Designing a minibinder against an acyl carrier protein

The target was the acyl carrier protein of Diutina rugosa: MLSRFASLRSVAGRLAVARPAVRVMTPFRSYAVDAHAKEAAAERVFDILESYAKITDPSKITLDASFTTDLHLDSLDVAEVVMQLEEEFSIEIPDEEIDEITTVGGAVDYVLRQPDAV

The starting binder was a minibinder of 86 residues: SALLRRGSGKPSPPEIRYAKNKLREVQNREIAEVIKEGKREGKSEEEIEREIKEVKREFRRLLRAIQYPNFDEEQEEVLRRLGLLQ

Computed backbone of the complex, before any changes:
């Protein structure tokens, strides 16, 4: 009984969100979805950074911005931002990947590569 | 001043900020010691930087462990000695 509710909720959510929009032009739709997905992910990353107490000038939050040199975050600040990203997107970022995420755009790109990111 | 208790659940944002500031203070002291000791021992700049990176990783792991929370016995001992765990 309860397992059917969980299954139904998952399927219903995908159908309701997806809307029966046309998928007849797969390359175009796929390209357009990737563009919207990047924009949506970037907005969510920007919101996290704009809310981060140590960042006082939100105009410096750009995709090219380095966390350390442009946003003046130390390694523990970056670790905290990364954890907020993990919570926001429901992912876990391994230490090796955290070391390589040096810019805001790098964080966005990492999230977009994760199949389980929501 | 003791921020964490075993089984108490997620710490609040002010408690996390307190823990982060304490961890930063200790991390900075350890990095300074790595540099000072490395120069005294004649280590290359590359070796010193590698050791600094590992210190930063260790403190990153402690900060993440606090926030789950999820820490092992070694981390628990470190957190107690820093006044971050009862």
């Amino acid at each position: 009984m309860l397992s059917r509710f969980a299954s139904l909720r998952s399927v219903a959510g995908r159908l309701a969100v997806a809307r029966p929009a046309v998928r007849v032009m797969t390359p175009f739709r796929s390209y357009a979805v990737d563009a919207h997905a990047k924009e949506a992910a970037a907005e969510r990353v920007f919101d996290i950074l704009e809310s981060y107490a140590k960042i006082t000038d939100p105009s410096k939050i750009t995709l090219d911005a380095s966390f350390t040199t442009d946003l003046h975050l130390d390694s523990l600040d970056v670790a905290e931002v990364v954890m907020q990203l993990e919570e926001e997107f429901s992912i876990e970022i391994p230490d090796e990947e955290i070391d390589e995420i040096t810019t805001v755009g790098g964080a966005v790109d990492y999230v977009l590569r994760q199949p389980d990111a929501v | 001043s003791a921020l964490l208790r075993r089984g108490s659940g997620k710490p609040s944002p002010p408690e996390i900020r307190y823990a982060k500031n304490k961890l930063r203070e200790v991390q900075n002291r350890e990095i300074a010691e790595v540099i000072k000791e490395g120069k005294r021992e004649g280590k290359s700049e590359e070796e010193i930087e590698r050791e600094i990176k590992e210190v930063k990783r260790e403190f990153r792991r402690l900060l993440r462990a606090i926030q789950y929370p999820n820490f092992d016995e070694e981390q628990e001992e470190v957190l107690r000695r820093l006044g971050l765990l009862q």

The site was a mostly helical, acidic surface, where the target's Asp74, Asp77, Glu80, Glu86, Asp95 and Asp99 surrounded the nonpolar Leu76, Ala79, Met83 and Ile98. The binder met it with two helices, the first bringing Lys20, Arg24 and Gln27, and the second a stretch from Lys56 to Gln67. All structures and outcomes here came from computed models of the interface, and none was measured. Each design was made by editing the best binder so far, the working design, and was compared with it.

The first design changed lysine 10 to tyrosine, in a binder loop that only grazed the target's Glu87. With this edit, the binder was expected to bind about as tightly as before. The tyrosine found no lasting partner, which suggested that this position mattered little. The edit was not kept.

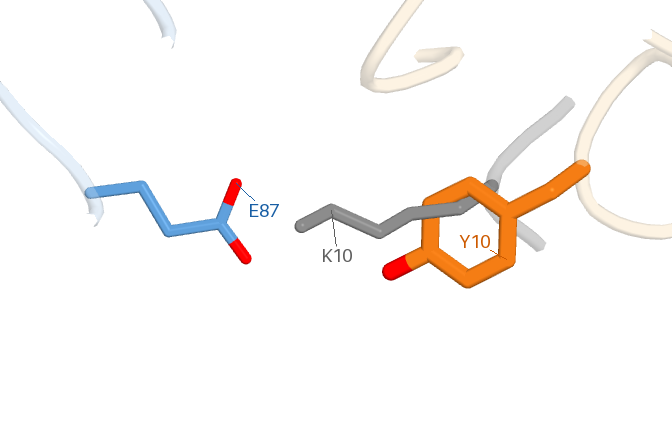
Lysine 10 to tyrosine near the target's Glu87, with the old side chain gray, the new one orange and target residues blue. In every panel, a dashed line is a polar contact in that particular model; the discussion ignores those that don't recur across predictions.

Next came phenylalanine 59 to asparagine, on the second helix, where the ring just brushed the target's Leu76. The edit was worth a look, because it hardly moved predicted binding. Asparagine brushed the same leucine, so the ring had probably offered the target little. The working design stayed as it was.

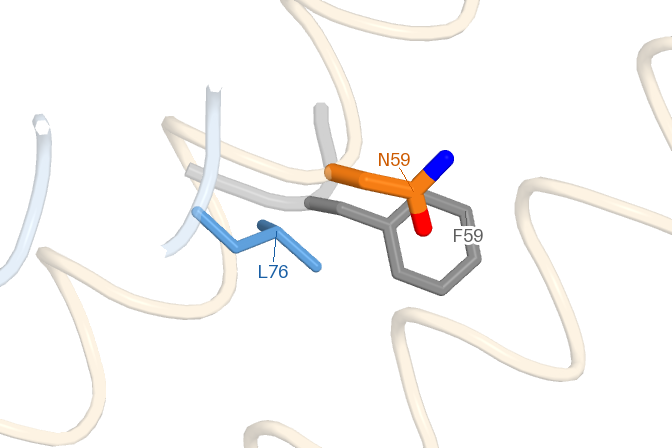
Phenylalanine 59 to asparagine, beside the target's Leu76.

Its neighbor was changed next, arginine 60 to asparagine. The arginine lay against the target's Ala79 and Ile98, hydrogen-bonded to the backbone of Asp95, and formed salt bridges with Asp95 and Asp99. In this model, the edit appeared to leave the binder far worse at binding. Asparagine kept Ala79 and hydrogen-bonded to the target's Ser75, but lost the rest. A short, neutral side chain probably could neither cover the nonpolar patch nor reach the acids beyond it. Arginine stayed.

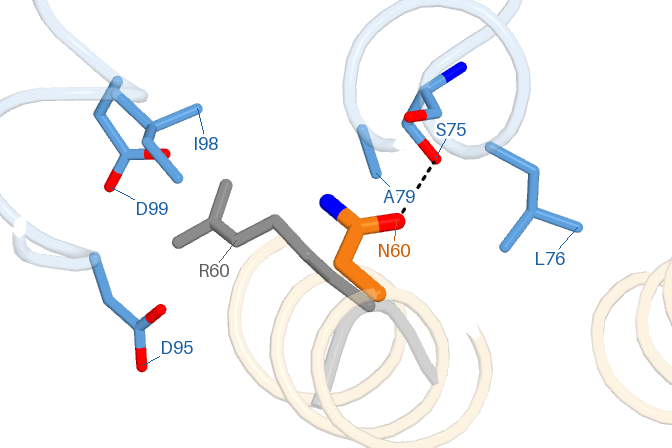
Arginine 60 to asparagine, among the target's Ser75, Ala79, Asp95, Ile98 and Asp99.

On the first helix, valine 26 to isoleucine altered a residue with no lasting hold on the target. This binder was predicted to bind about as strongly as the working design. Isoleucine made no lasting contact either, and a few shifts elsewhere apparently balanced out. It was not adopted.

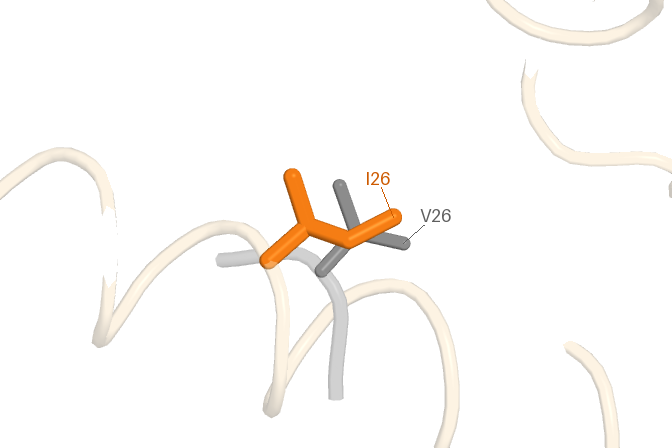
Valine 26 to isoleucine, with no target residue near enough to show.

One design paired isoleucine 16 to valine with arginine 60 to leucine. The isoleucine, on the first helix, skimmed the target's Glu80, while the arginine bridged to its Asp95 and Asp99. With these edits, the binder was expected to bind less tightly. Valine still skimmed Glu80, and leucine rested on the target's Ala79, Asp95 and Ile98 without any salt bridge, although the binder's Arg64 picked one up with Asp95. The lost charge was the likelier cause, but the edits were not separated, and both were dropped.

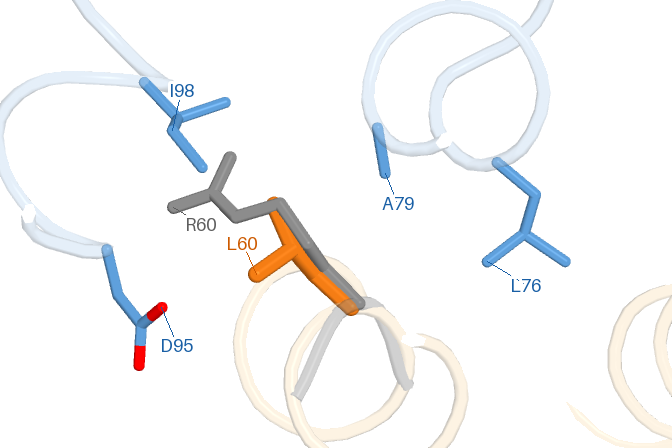
Arginine 60 to leucine near the target's Ala79, Asp95 and Ile98, with the old binder laid onto the new pose.

Leucine 63 to arginine then came with arginine 64 to lysine, both on the second helix. The leucine sat on the target's Leu76. The arginine lay along the target's Met83 and Ile98, paired with Glu86 and hydrogen-bonded to the backbone of Ile93. The pair deserved attention, because it severely impaired predicted binding. The binder could not be placed reliably, so there were no new contacts to read, and neither edit was kept.

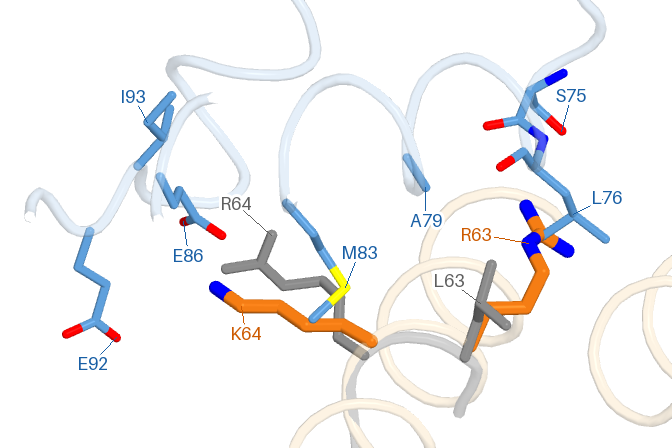
Leucine 63 to arginine and arginine 64 to lysine, laid onto the earlier pose near the target's Leu76, Met83 and Glu86.

Leucine 63 to arginine was also tried alone, again replacing the side chain that met the target's Leu76. In this model, it appeared to leave the binder much worse at binding, once more with an uncertain placement. This edit was therefore enough to account for the previous result, and the effect of lysine at 64 remained unknown. Even on an acidic target, a positive charge probably cost too much when pressed against a nonpolar residue. Leucine stayed.

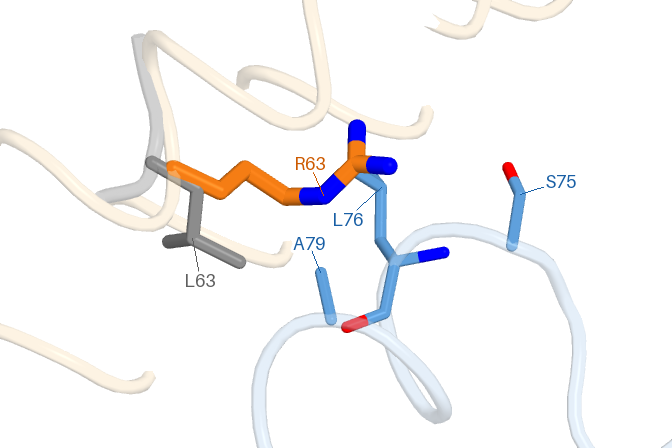
Leucine 63 to arginine, laid onto the earlier pose beside the target's Ser75, Leu76 and Ala79.

Another design combined arginine 24 to aspartate with arginine 60 to leucine. Arg24, on the first helix, paired with the target's Asp74 and Asp77 and lay near its like-charged Lys54, while Arg60 paired with its Asp95 and Asp99. This binder was predicted to bind far more weakly than the working design, and no trustworthy arrangement emerged. Leucine at 60 had done less harm in its earlier pairing, so suspicion fell on the aspartate, which would have faced acids that repelled it. Both edits were discarded.

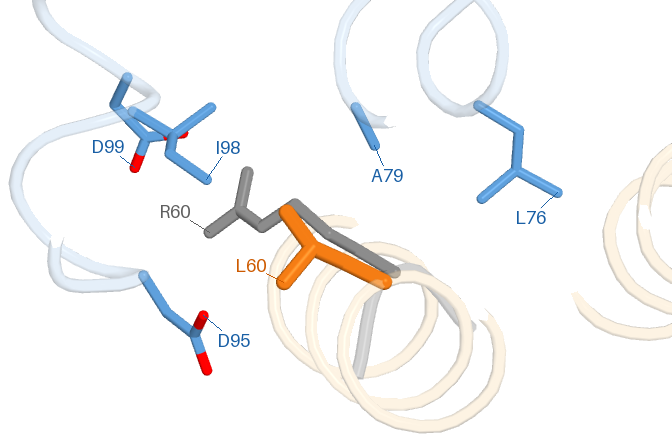
Arginine 60 to leucine, near the target's Ala79, Asp95, Ile98 and Asp99.

Glutamine 27 to alanine was tried with arginine 57 to histidine. The glutamine hydrogen-bonded to the target's Ser75, and the arginine formed a salt bridge with its Asp99. With these edits, the binder was expected to bind much less tightly. It sat in a different pose, with alanine against the target's Leu76 and histidine touching Asp95 and hydrogen-bonding to Asp99. The original polar contacts may have helped orient the helices, though neither edit could be blamed alone. The working design was unchanged.

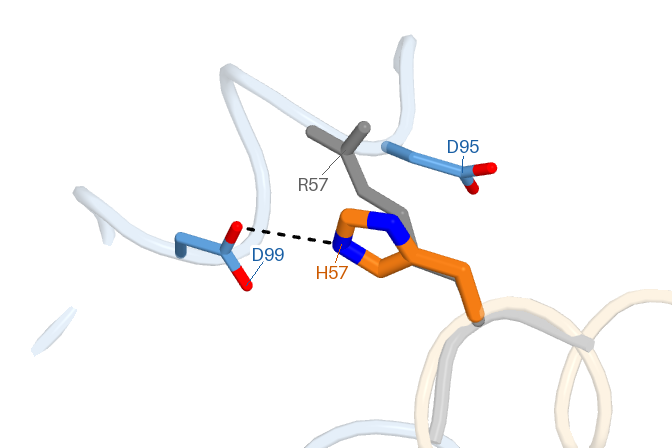
Arginine 57 to histidine by the target's Asp95 and Asp99, with the old binder laid onto the new pose.

Then came glutamine 27 to lysine with arginine 64 to proline, replacing the partner of the target's Ser75 and the side chain spanning its Met83, Ile98 and Glu86. The result was instructive, because predicted binding fell sharply. In a different pose, lysine paired with the target's Glu86 and Glu92, and proline held on to nothing. Proline lacks the backbone hydrogen a helix needs, so it may have distorted the second helix, but the lysine could also have drawn the binder away. Neither was retained.

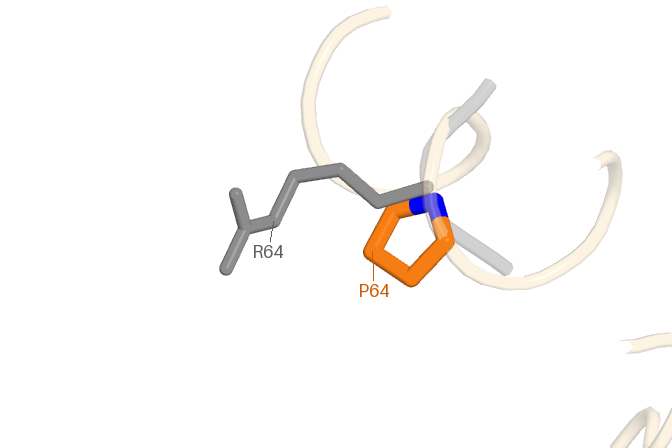
Arginine 64 to proline, with the old binder laid onto the new pose and no target residue within range.

Phenylalanine 71 to valine changed a loop residue past the second helix that had no stable contact with the target. In this model, the edit appeared to leave the binder neither better nor worse at binding. Valine also stayed clear, which probably explained the indifference, and the edit was set aside.

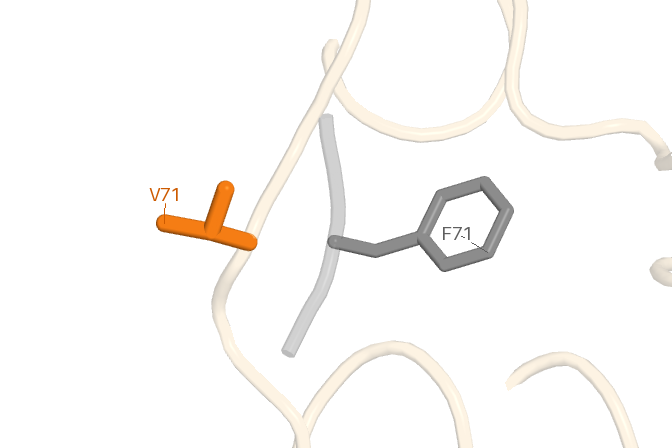
Phenylalanine 71 to valine, with no target residue close enough to draw.

The next design joined lysine 10 to alanine with glutamine 67 to tyrosine. The lysine grazed the target's Glu87, and the glutamine, late in the second helix, rested on its Met83. This binder was predicted to bind more strongly than the working design. Alanine made no lasting contact, while tyrosine lay across the target's Glu80 and Met83 and hydrogen-bonded to Glu80. The binder's Leu63 now reached Met83 too. The ring's broader coverage was the likelier source of the gain, though it was not tested alone. Both edits entered the working design.

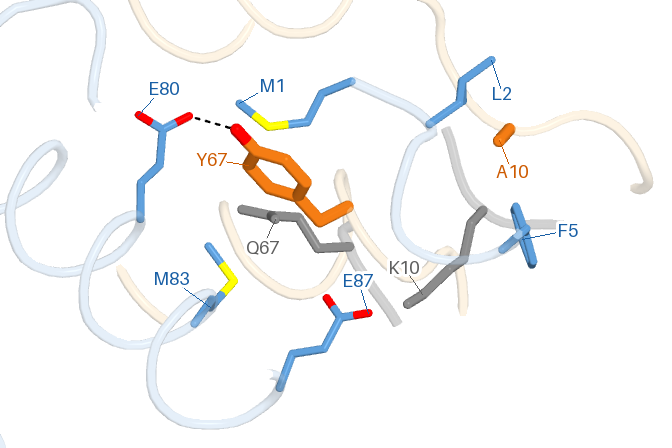
Glutamine 67 to tyrosine and lysine 10 to alanine, with target residues including Glu80, Met83 and Glu87.

On that background, arginine 61 to histidine replaced a second-helix residue that formed a salt bridge with the target's Asp95. With this edit, the binder was expected to bind about as tightly. Histidine leaned on Asp95 and hydrogen-bonded to it, apparently a fair substitute while the binder's Arg60 still supplied a charge there. It was not carried forward.

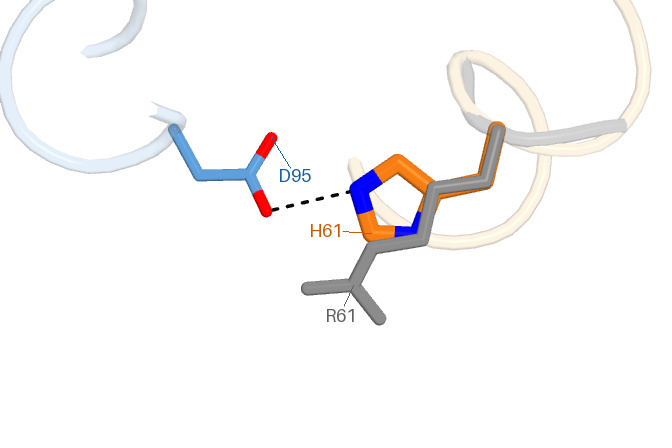
Arginine 61 to histidine, beside the target's Asp95.

Tyrosine 67 to methionine replaced the ring that covered the target's Glu80 and Met83 and hydrogen-bonded to Glu80. The edit merited a look, because it left predicted binding about level. Methionine covered both residues without the hydrogen bond, suggesting that close packing mattered more here than the hydroxyl. Tyrosine remained in the working design.

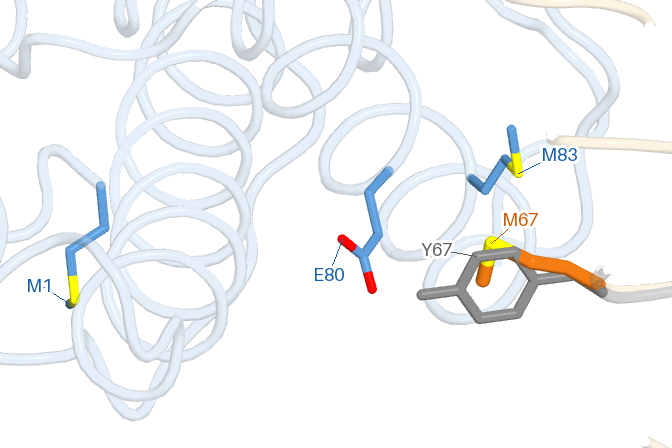
Tyrosine 67 to methionine, near the target's Met1, Glu80 and Met83.

Arginine 24 to tyrosine was combined with arginine 60 to threonine. The former paired with the target's Asp74 and Asp77, and the latter with its Asp95 and Asp99. In this model, the edits appeared to leave the binder far worse at binding. Tyrosine merely rested on the target's Asp74, and threonine on its Ala79. Losing charge pairing on both helices was the probable cause, and a new salt bridge from the binder's Arg64 to the target's Asp95 did not make up for it. Both arginines stayed.

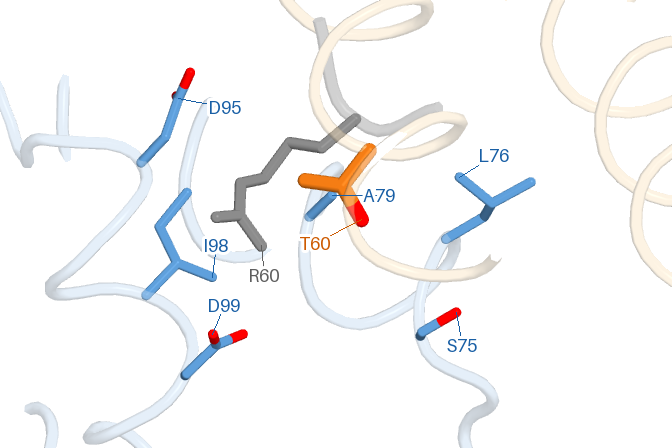
Arginine 60 to threonine, among the target's Ala79, Asp95, Ile98 and Asp99.

Arginine 60 to tyrosine was tried by itself, at the position that covered the target's Ala79 and Ile98 and bridged to its Asp95 and Asp99. This binder was predicted to bind more weakly than the working design. Tyrosine lay on the target's Ala79, Asp95 and Ile98 and hydrogen-bonded to the backbone of Ile93, but made no salt bridge. As with leucine, bulk seemed to preserve the packing without replacing the charge. The edit was dropped.

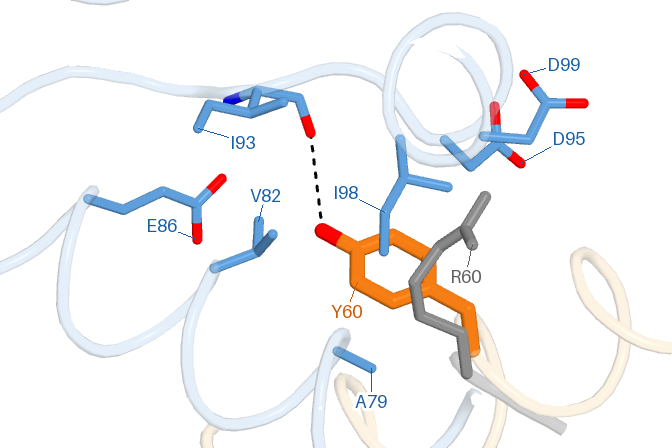
Arginine 60 to tyrosine, with target residues including Ala79, Ile93, Asp95, Ile98 and Asp99.

Leucine 23 to valine came with arginine 57 to tyrosine. The leucine, on the first helix, lightly touched the target's Leu76, and the arginine lay on its Asp95 and paired with Asp99. With these edits, the binder was expected to bind far less tightly. The pose shifted, bringing the binder's Val23, Arg24 and Gln27 against the target's Leu76, while tyrosine hydrogen-bonded to Asp95. The missing salt bridge may have let the binder slip, although the smaller valine could have contributed. Neither edit was kept.

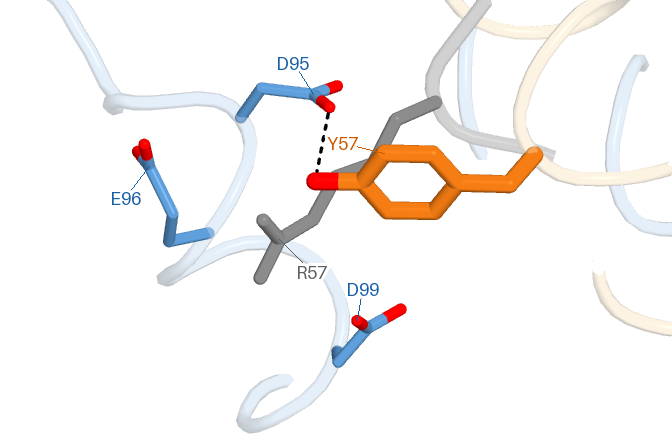
Arginine 57 to tyrosine, near the target's Asp95, Glu96 and Asp99.

Leucine 63 to phenylalanine changed the residue that now sat on the target's Leu76 and Met83. The edit was worth a look, because it improved predicted binding. The ring kept both contacts and extended to the target's Glu80. The binder's Tyr67 moved its hydrogen bond from the target's Glu80 to Glu87, and the binder's Arg64 settled against the target's Ile98. A larger nonpolar side chain probably filled this patch better, without the charge that arginine had brought to it. This became the working design.

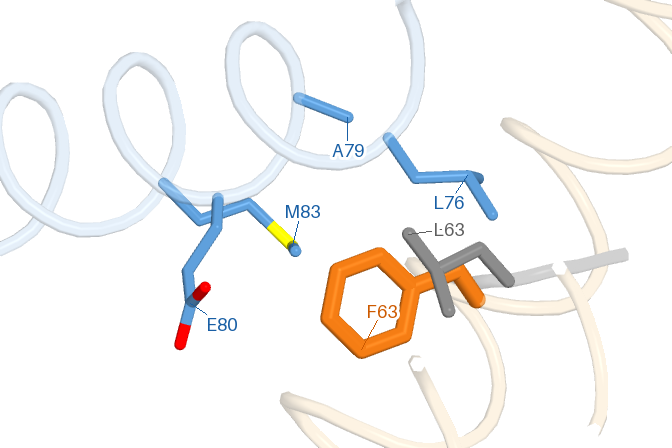
Leucine 63 to phenylalanine, against the target's Leu76, Ala79, Glu80 and Met83.

That design was the best overall, carrying lysine 10 to alanine, leucine 63 to phenylalanine and glutamine 67 to tyrosine. It was predicted to bind far better than the starting binder, with a confidently modelled interface.

Its sequence was: SALLRRGSGAPSPPEIRYAKNKLREVQNREIAEVIKEGKREGKSEEEIEREIKEVKREFRRLFRAIYYPNFDEEQEEVLRRLGLLQ

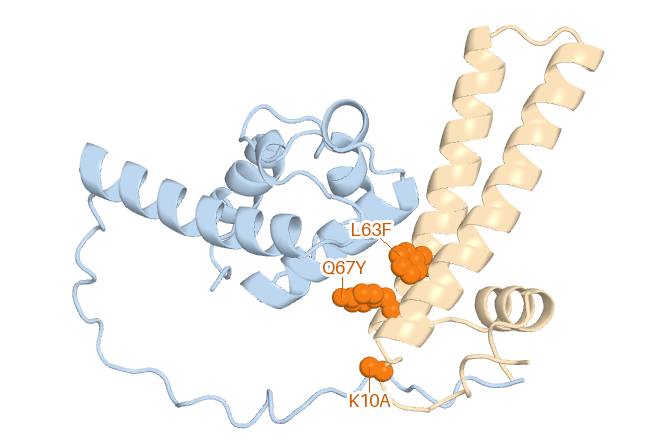
The whole final complex, with the target pale blue, the binder pale orange and the side chains that differ from the start as orange spheres.

The predictions favored a nonpolar center ringed by positive charge. At the center, they favored phenylalanine at binder position 63, over the target's Leu76 and Met83, and a sizeable side chain such as tyrosine or methionine at 67. At binder position 60 they preferred arginine to everything tried, probably because it both covered the target's Ile98 and reached its Asp95 and Asp99. They also supported keeping the binder's Arg24, Gln27, Arg57 and Arg64, although these were changed only in pairs. The binder's Lys20 paired with the target's Asp77 and Glu80 but was never tested, while binder positions 10, 26, 59, 61 and 71 tolerated the substitutions tried. The models argued against arginine at 63 and a neutral residue at 60, especially a short one, and less directly against an acid at 24 or a proline within the second helix.